The starting design is a 115-residue nanobody directed at a response regulator from the Bacillus cereus group, and it sits on a largely hydrophobic patch with its CDR2 loop at the centre. All structures here are modelled, and every change in binding is computed rather than measured at the bench.

Target sequence, which may be one domain of the protein: MQKVVLGMKYEPFYKFFLDHFQGDFDICETNINKFEDVNTYVSQYKPEVLIFAEQFLEFEDEDNKDEKIIELIKSLSKNIRVCYMCIRNIDDPFFDQLKELGITDIFYTPEIDMNRIKQQLKKRANKDNVVFYGTTEPIK

Starting nanobody: EVQLVESGGGLVQAGESLRLSCAASGSTSNIVGMGWYRQPPGKQREGVAAILLFSLKIYAESVKGRFAISKANAKNTVYLQMNSLRPEDTAVYYCKVDKLKSEYWGQGTQVTVSS

In silico complex, binder last:
């Protein structure tokens, strides 16, 4: 089972993620409240996967959120697969920056199928295999 | 600040349906979850249903299959369709809106289910 750190604060969402992924992934027991603490937990637990949701983390500098996310990703070991969850327009130029850093797992729509995230993470991270930018199902 | 407007409560017979609504206004851009809690007579307030960012839905076991939560994103309005109502569903139902650092509660609406 892959070892996962969840970079998210909001307890109902965290619990939902735990319950859905339990038995398929080794979820590290963490309590990450601030975005600035994510790297500390990643360094401590040395996970194979970091899943973080920007809407569920406190940022000390909300005005420079994109820059801070880029800084975090650059600081991580290249062995760590980053799964980035957000709600942004498909045309957001920030996605191009993430792709340049080699991020392959981006879930950006207001409606996400948790089973699709789980199945994507079961596949080997590889730029040639799968790049997932959102859901292909109709949004109601 | 977030302002909540609740509607849809009332008195119904067992087996009937009600639909609650809760419209959020004001500073709504950072809402991470919306939903309902209820307080039955003489009991502690308990969670009923919530819809989170990414359209993720959570239900209490006692209401699964009978209640359905939904959201009209353009209106920041959440709905609770309550079907096959039972006397034990009698409670004051509260809308709750969550941000990361704060929560907002509606004033509550009475739902009474008679046998």
């Amino acid at each position: 089972m892959q070892k996962v750190v969840l970079g998210m604060k909001y307890e109902p969402f965290y619990k939902f993620f735990l319950d859905h992924f339990q038995g398929d992934f080794d979820i590290c027991e963490t309590n990450i409240n601030k975005f600035e603490d994510v790297n500390t937990y990643v360094s401590q637990y040395k996970p194979e996967v970091l899943i973080f949701a920007e809407q569920f983390l406190e940022f000390e500098d909300e005005d420079n959120k994109d820059e801070k996310i880029i800084e975090l990703i650059k600081s991580l070991s290249k062995n760590i697969r980053v799964c980035y969850m957000c709600i942004r327009n498909i045309d957001d130029p920030f996605f191009d920056q993430l792709k340049e850093l080699g991020i392959t797992d981006i879930f950006y729509t207001p409606e996400i199928d948790m089973n699709r995230i789980k199945q994507q993470l079961k596949k080997r991270a590889n730029k040639d295999n799968v790049v997932f930018y959102g859901t292909t199902e109709p949004i109601k | 600040e977030v302002q909540l407007v609740e509607s849809g409560g009332g008195l119904v017979q067992a087996g009937e349906s009600l639909r609650l609504s809760c419209a959020a206004s004001g500073s709504t851009s950072n809402i991470v979850g919306m939903g309902w809690y209820r307080q039955p007579p003489g009991k502690q307030r308990e969670g009923v249903a919530a819809i989170l960012l990414f359209s993720l839905k959570i239900y209490a076991e006692s209401v699964k299959g009978r209640f359905a939560i939904s959201k009209a994103n353009a209106k920041n309005t959440v709905y609770l369709q309550m079907n096959s109502l039972r006397p034990e569903d009698t409670a004051v139902y509260y809308c709750k809106v969550d941000k990361l650092k704060s929560e907002y509660w509606g004033q509550g609406t009475q739902v009474t289910v008679s046998s």

Numbering is sequential along each chain and follows no antibody scheme. In CDR2, the binder's Phe54 lies among target Phe13, Phe56, Met85, Cys86, Ile87 and Ile112, with a backbone hydrogen bond to Ile112. Binder Leu52, Leu53, Leu56 and Ile58 make nonpolar contacts around it, and Ser55 hydrogen-bonds to the backbone of target Pro110. Val32 in CDR1 and Asp98 in CDR3 both meet target Tyr10, while CDR3's Leu100 rests on target Phe56 and Leu57 and its Lys101 forms a salt bridge with target Glu58.

Each design mutates the reference, meaning the best design so far, and is compared with it. Mutated residues always belong to the binder.

The first design changes Val32 to Ile, and predicted affinity holds steady. Isoleucine lies against target Tyr10 and Phe56 just as valine does, and binder Leu100 picks up a contact with target Glu58. There appears to be room for the extra carbon but little reward for it, so the starting design remains the reference.

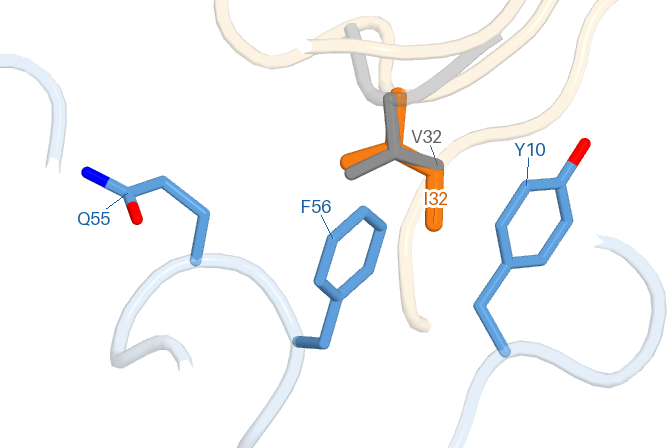
Val32 to Ile beside target Tyr10, Gln55 and Phe56, with the old side chain in gray, the new one in orange and target residues in blue. In every panel, a dashed line is a polar contact in that particular model; the text goes by what most predictions agree on, which may be fewer bonds.

With Val32 to Arg and Leu100 to Asn together, predicted affinity falls steeply. Both original residues touch target Phe56, and the variant has no reliable placement on the target. Putting charged and polar groups against that ring plausibly costs hydrophobic packing, though either mutation could be responsible.

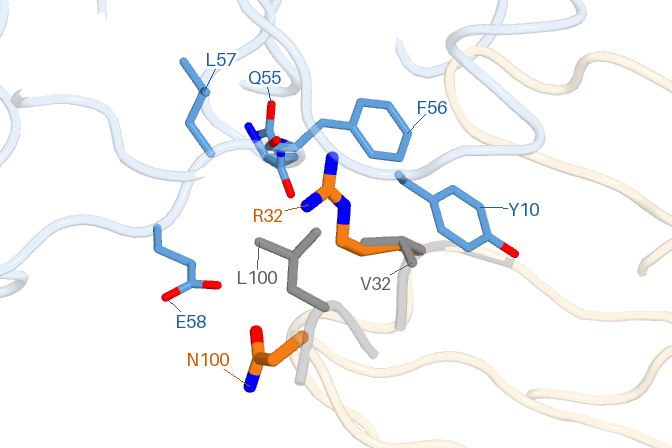
Val32 to Arg and Leu100 to Asn, overlaid on the reference pose near target Tyr10, Phe56 and Leu57.

Combining Phe54 to Ser with Lys101 to Ile is expected to hurt badly. No dependable binding mode emerges. Serine is far too small to cover the nonpolar surface around Phe54, and isoleucine cannot form the salt bridge to target Glu58, so the design gives up two kinds of interaction at once.

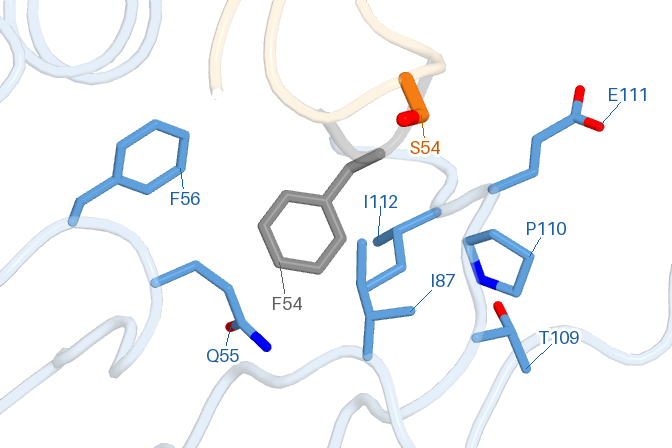
Phe54 to Ser, overlaid on the reference pose among target Phe56, Ile87 and Ile112.

Phe54 to Ile on its own brings a large drop in predicted affinity. The complex is again too uncertain to read contacts from. Since isoleucine is also hydrophobic, the site probably needs the reach and flat shape of the ring, which a shorter, branched side chain lacks.

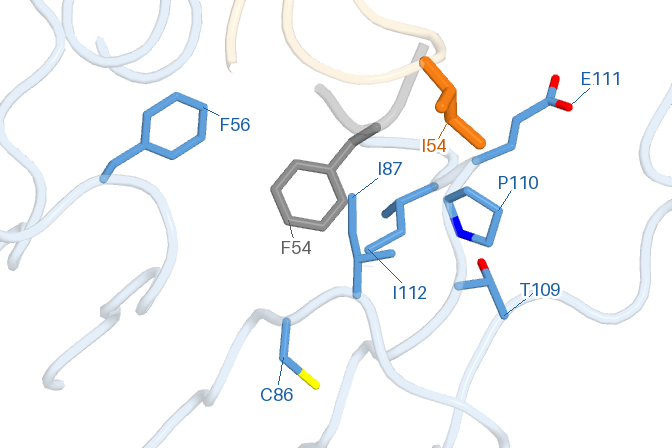
Phe54 to Ile, overlaid on the reference pose near target Phe56, Cys86, Ile87 and Ile112.

The next design pairs Leu56 to Asp with Asp98 to Glu, and predicted affinity falls sharply. It finds no convincing pose. Leu56 normally lies on target Phe13, Phe16 and Met114, an unwelcoming place for a carboxylate, while the longer glutamate might misplace the hydrogen bond to target Tyr10. The two effects cannot be separated.

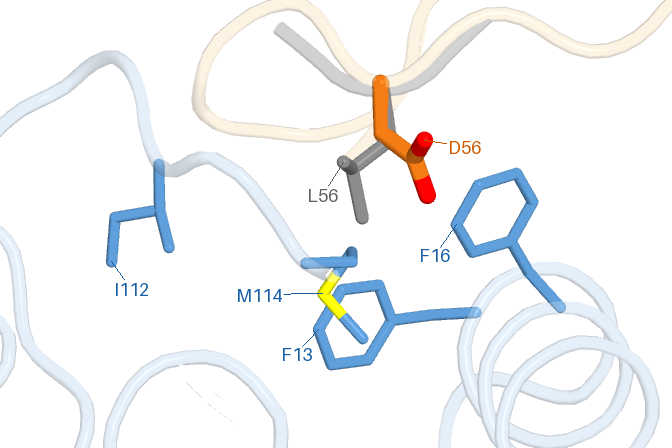
Leu56 to Asp, overlaid on the reference pose beside target Phe13, Phe16 and Met114.

Val32 to Leu with Ile58 to Asp is expected to make little difference. Leu32 keeps target Tyr10 and Phe56 and reaches Gln55 as well, and binder Leu100 again touches target Glu58. Asp58 still meets target Phe16, but loses Pro12 and comes close to the like charge of Asp19. Either both positions are tolerant or a gain offsets a loss, and the reference is unchanged.

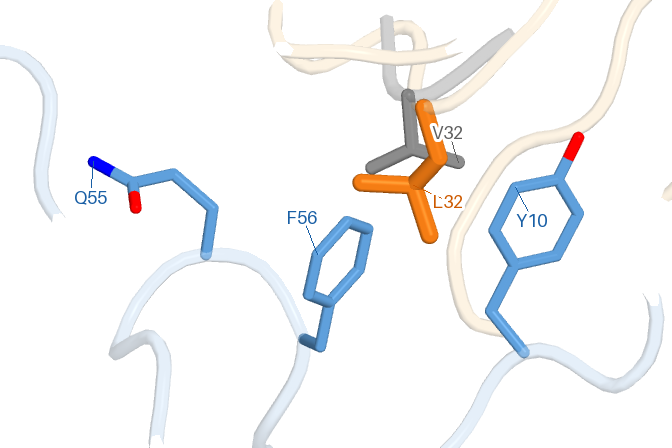
Val32 to Leu beside target Tyr10, Gln55 and Phe56.

Changing Gly33 to Ala in CDR1 is expected to help. Glycine only grazes target Tyr10, whereas alanine's methyl group packs against it. The mutation probably fills a small gap beside the ring and may also steady the backbone. This design becomes the reference.

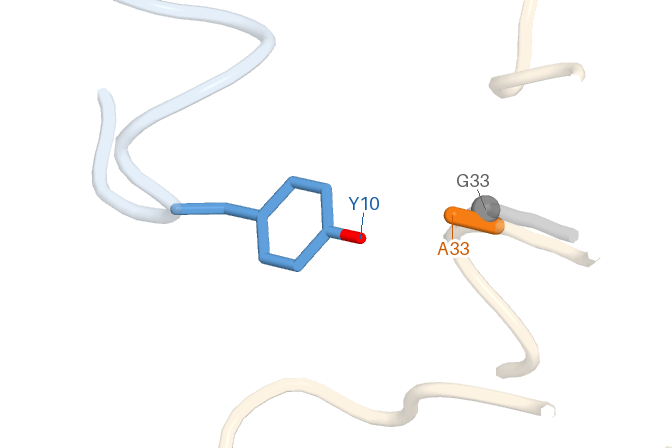
Gly33 to Ala next to target Tyr10.

When Ser55 to Trp and Leu56 to Val are added, predicted affinity rises. Tryptophan rests on target Glu111 as serine does, valine keeps leucine's contacts with target Phe13 and Phe16, and binder Ile58 lets go of Phe16. These contacts do not explain the gain, and neither mutation can take sole credit. Both are carried forward.

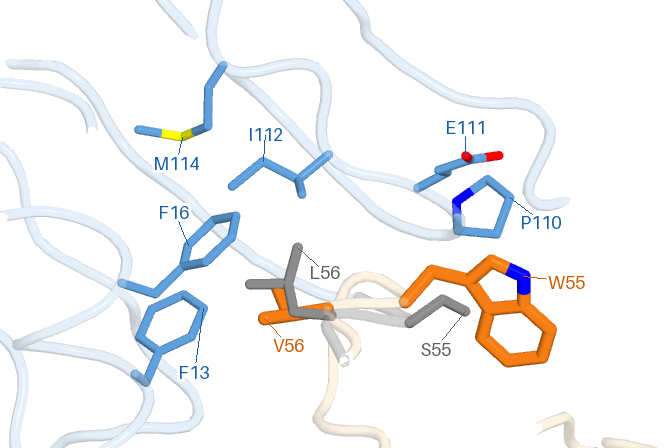
Ser55 to Trp and Leu56 to Val near target Phe13, Phe16 and Glu111.

Val56 to Leu, made together with Lys101 to Ser, sends predicted affinity far down. The reference has valine on target Phe13 and Phe16 and lysine paired with target Glu58, but the variant cannot be placed with confidence. Leucine is accommodated in the starting design, so it may fit poorly only beside the bulky Trp55, or the lost salt bridge may matter in this setting.

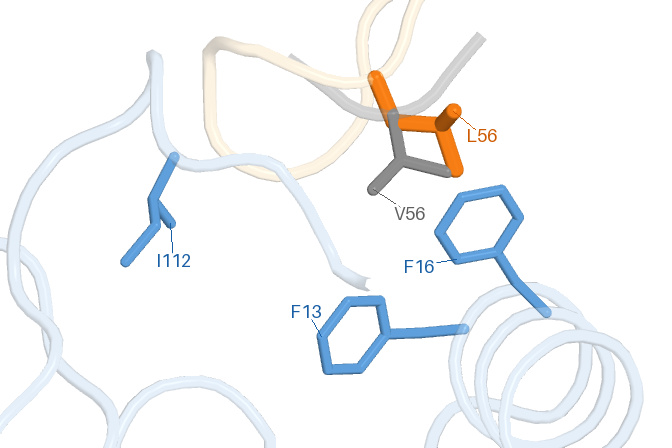
Val56 to Leu, overlaid on the reference pose beside target Phe13, Phe16 and Ile112.

Trp55 to Ser with Lys101 to Ser raises predicted affinity. Ser55 hydrogen-bonds to the backbone of target Pro110, as it does in the starting design, and keeps its contact with Glu111. Ser101 exchanges the salt bridge for hydrogen bonds to target Lys9 and Glu58; a small neutral hydroxyl may suit a spot that has both charges nearby. The credit cannot be divided, but the result shows that neither Trp55 nor the salt bridge is essential. The reference now carries Ala33, Val56 and Ser101.

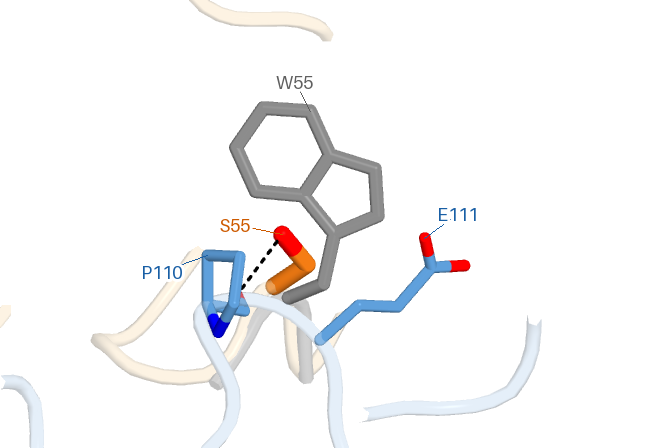
Trp55 to Ser beside target Pro110 and Glu111.

Replacing Asp98 with Tyr is expected to hurt a great deal. Aspartate touches and hydrogen-bonds to target Tyr10, while tyrosine gives up both interactions and meets target Phe13 instead. Binder Val32 also loses Tyr10, and binder Leu52 loses target Pro12. The large ring seems to disturb the neighbouring packing as well as removing a polar anchor.

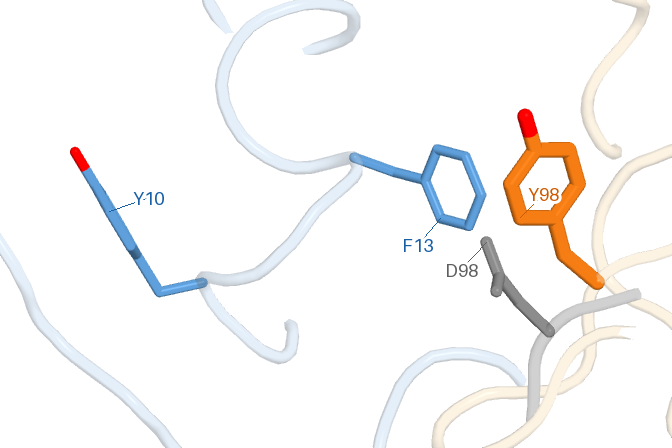
Asp98 to Tyr near target Tyr10 and Phe13.

Phe54 to Ile is now tried in the current reference, and predicted affinity falls a long way. Here the phenylalanine touches target Thr109 in addition to its original partners, and without it no trustworthy pose is found. The mutations accumulated elsewhere evidently do not make up for the ring.

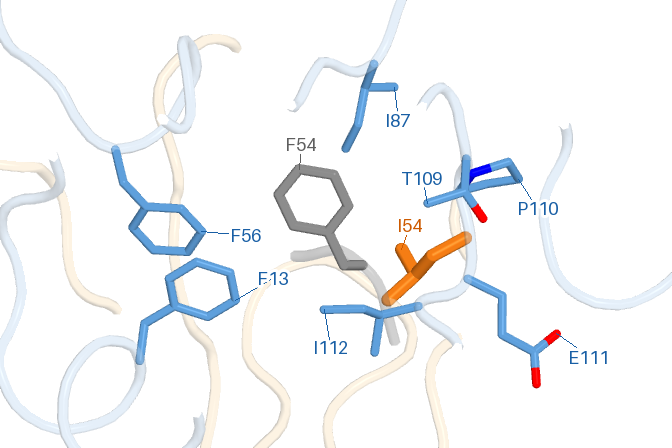
Phe54 to Ile, overlaid on the reference pose among target Phe13, Phe56, Ile87 and Ile112.

Leu53 to Met together with Ser101 to Thr lowers predicted affinity. Methionine keeps leucine's partners, target Gln55, Phe56 and Ile87, but threonine makes only glancing contact with target Lys9 and Glu58. The lost hydrogen bonds are the more visible explanation, although the more flexible methionine could contribute.

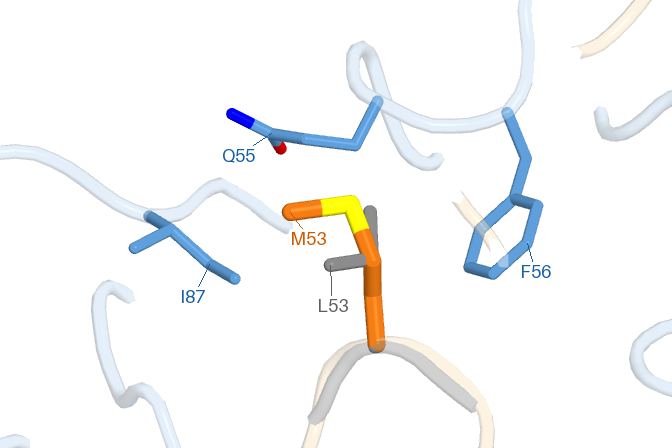
Leu53 to Met against target Gln55, Phe56 and Ile87.

Swapping Phe54 for His is expected to hurt severely. The binder's position on the target becomes uncertain. Histidine offers a flat ring, but a smaller and more polar one, which suggests that aromatic character alone is not enough among target Phe13, Phe56, Ile87 and Ile112.

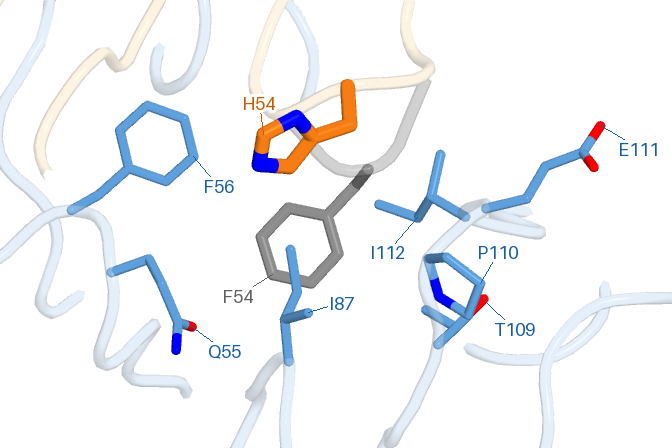
Phe54 to His, overlaid on the reference pose near target Phe56, Ile87 and Ile112.

For Phe54 to Leu with Ser55 to Asp, the fall in predicted affinity is large. The binder shifts, and leucine keeps target Phe13, Ile87 and the backbone bond to Ile112 while losing its packing on Phe56, Met85, Cys86, Thr109 and Ile112. Asp55 retains the backbone-to-backbone bond with target Pro110, but loses serine's side-chain bond and puts a negative charge beside Glu111. An underfilled site and charge repulsion may both play a part.

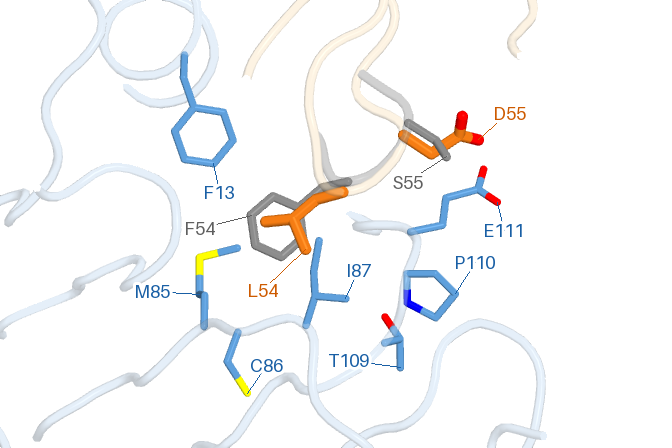
Phe54 to Leu and Ser55 to Asp near target Phe13, Ile87, Pro110 and Glu111.

Val32 to Glu plus Phe54 to Ala cuts predicted affinity heavily. The binder adopts a different pose, in which Ala54 has no consistent partner and Glu32 forms a salt bridge with target Lys9 in place of valine's packing on Tyr10 and Phe56. The new ion pair appears to be a poor substitute for the hydrophobic contacts.

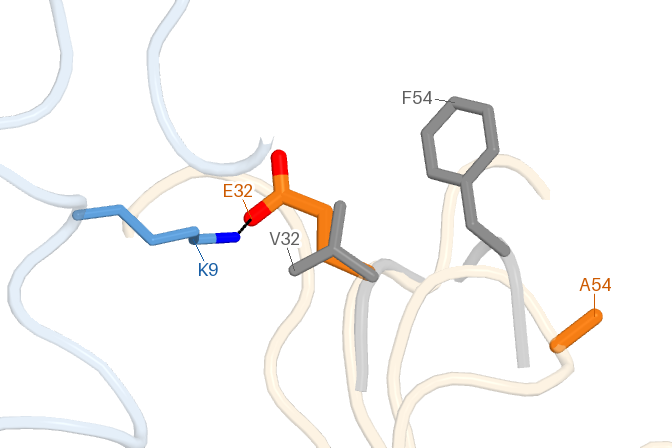
Val32 to Glu and Phe54 to Ala with target Lys9, the reference binder overlaid on the new pose.

A design carrying Phe54 to Leu and Ser55 to Thr is expected to bind much more weakly. It has no well-defined pose. Threonine keeps a hydroxyl and adds no charge near target Glu111, so suspicion falls mainly on the missing ring, though a branched side chain could also disturb the bonds to target Pro110.

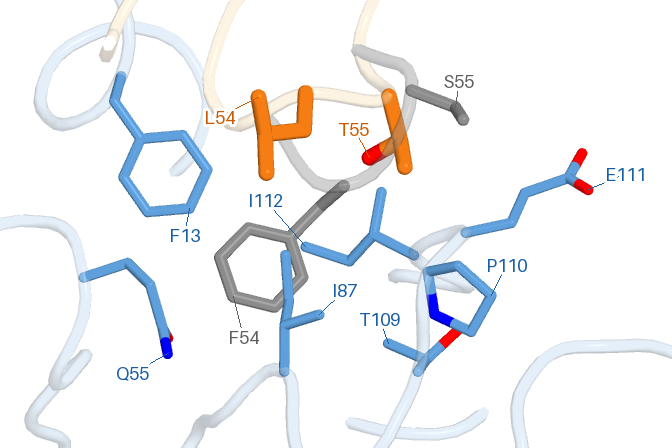
Phe54 to Leu and Ser55 to Thr, overlaid on the reference pose near target Phe13, Ile87 and Pro110.

The best design overall differs from the start by Gly33 to Ala, Leu56 to Val and Lys101 to Ser. Its predicted affinity is far higher than the starting design's, and its modelled interface is moderately confident. In it, Val56 also touches target Ile112, and Leu100 reaches target Lys9 and Glu58.

Final nanobody: EVQLVESGGGLVQAGESLRLSCAASGSTSNIVAMGWYRQPPGKQREGVAAILLFSVKIYAESVKGRFAISKANAKNTVYLQMNSLRPEDTAVYYCKVDKLSSEYWGQGTQVTVSS

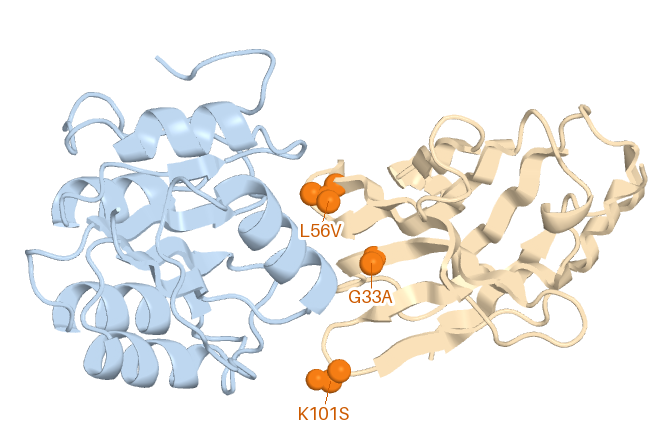
The whole final complex, with the target in pale blue, the binder in pale orange and side chains that differ from the start as orange spheres.

Against this target, the predictions favor a binder anchored by phenylalanine at position 54, set among target Phe13, Phe56, Ile87 and Ile112; every design that replaces it is expected to bind far more weakly. They favor aliphatic side chains around that anchor: leucine at 52, 53 and 100, valine at 56, and valine or a similar residue at 32. Target Tyr10 is best served by a small methyl group from Ala33 and a hydrogen bond from Asp98. Small hydroxyls suit the polar margins, with Ser55 bonding to target Pro110 and Ser101 to target Lys9 and Glu58. The predictions argue against smaller or more polar residues at 54 and a bulky ring at 98. More tentatively, because these mutations come only in pairs, they also discourage charge at 32 or 56, an acid beside target Glu111 and threonine at 101.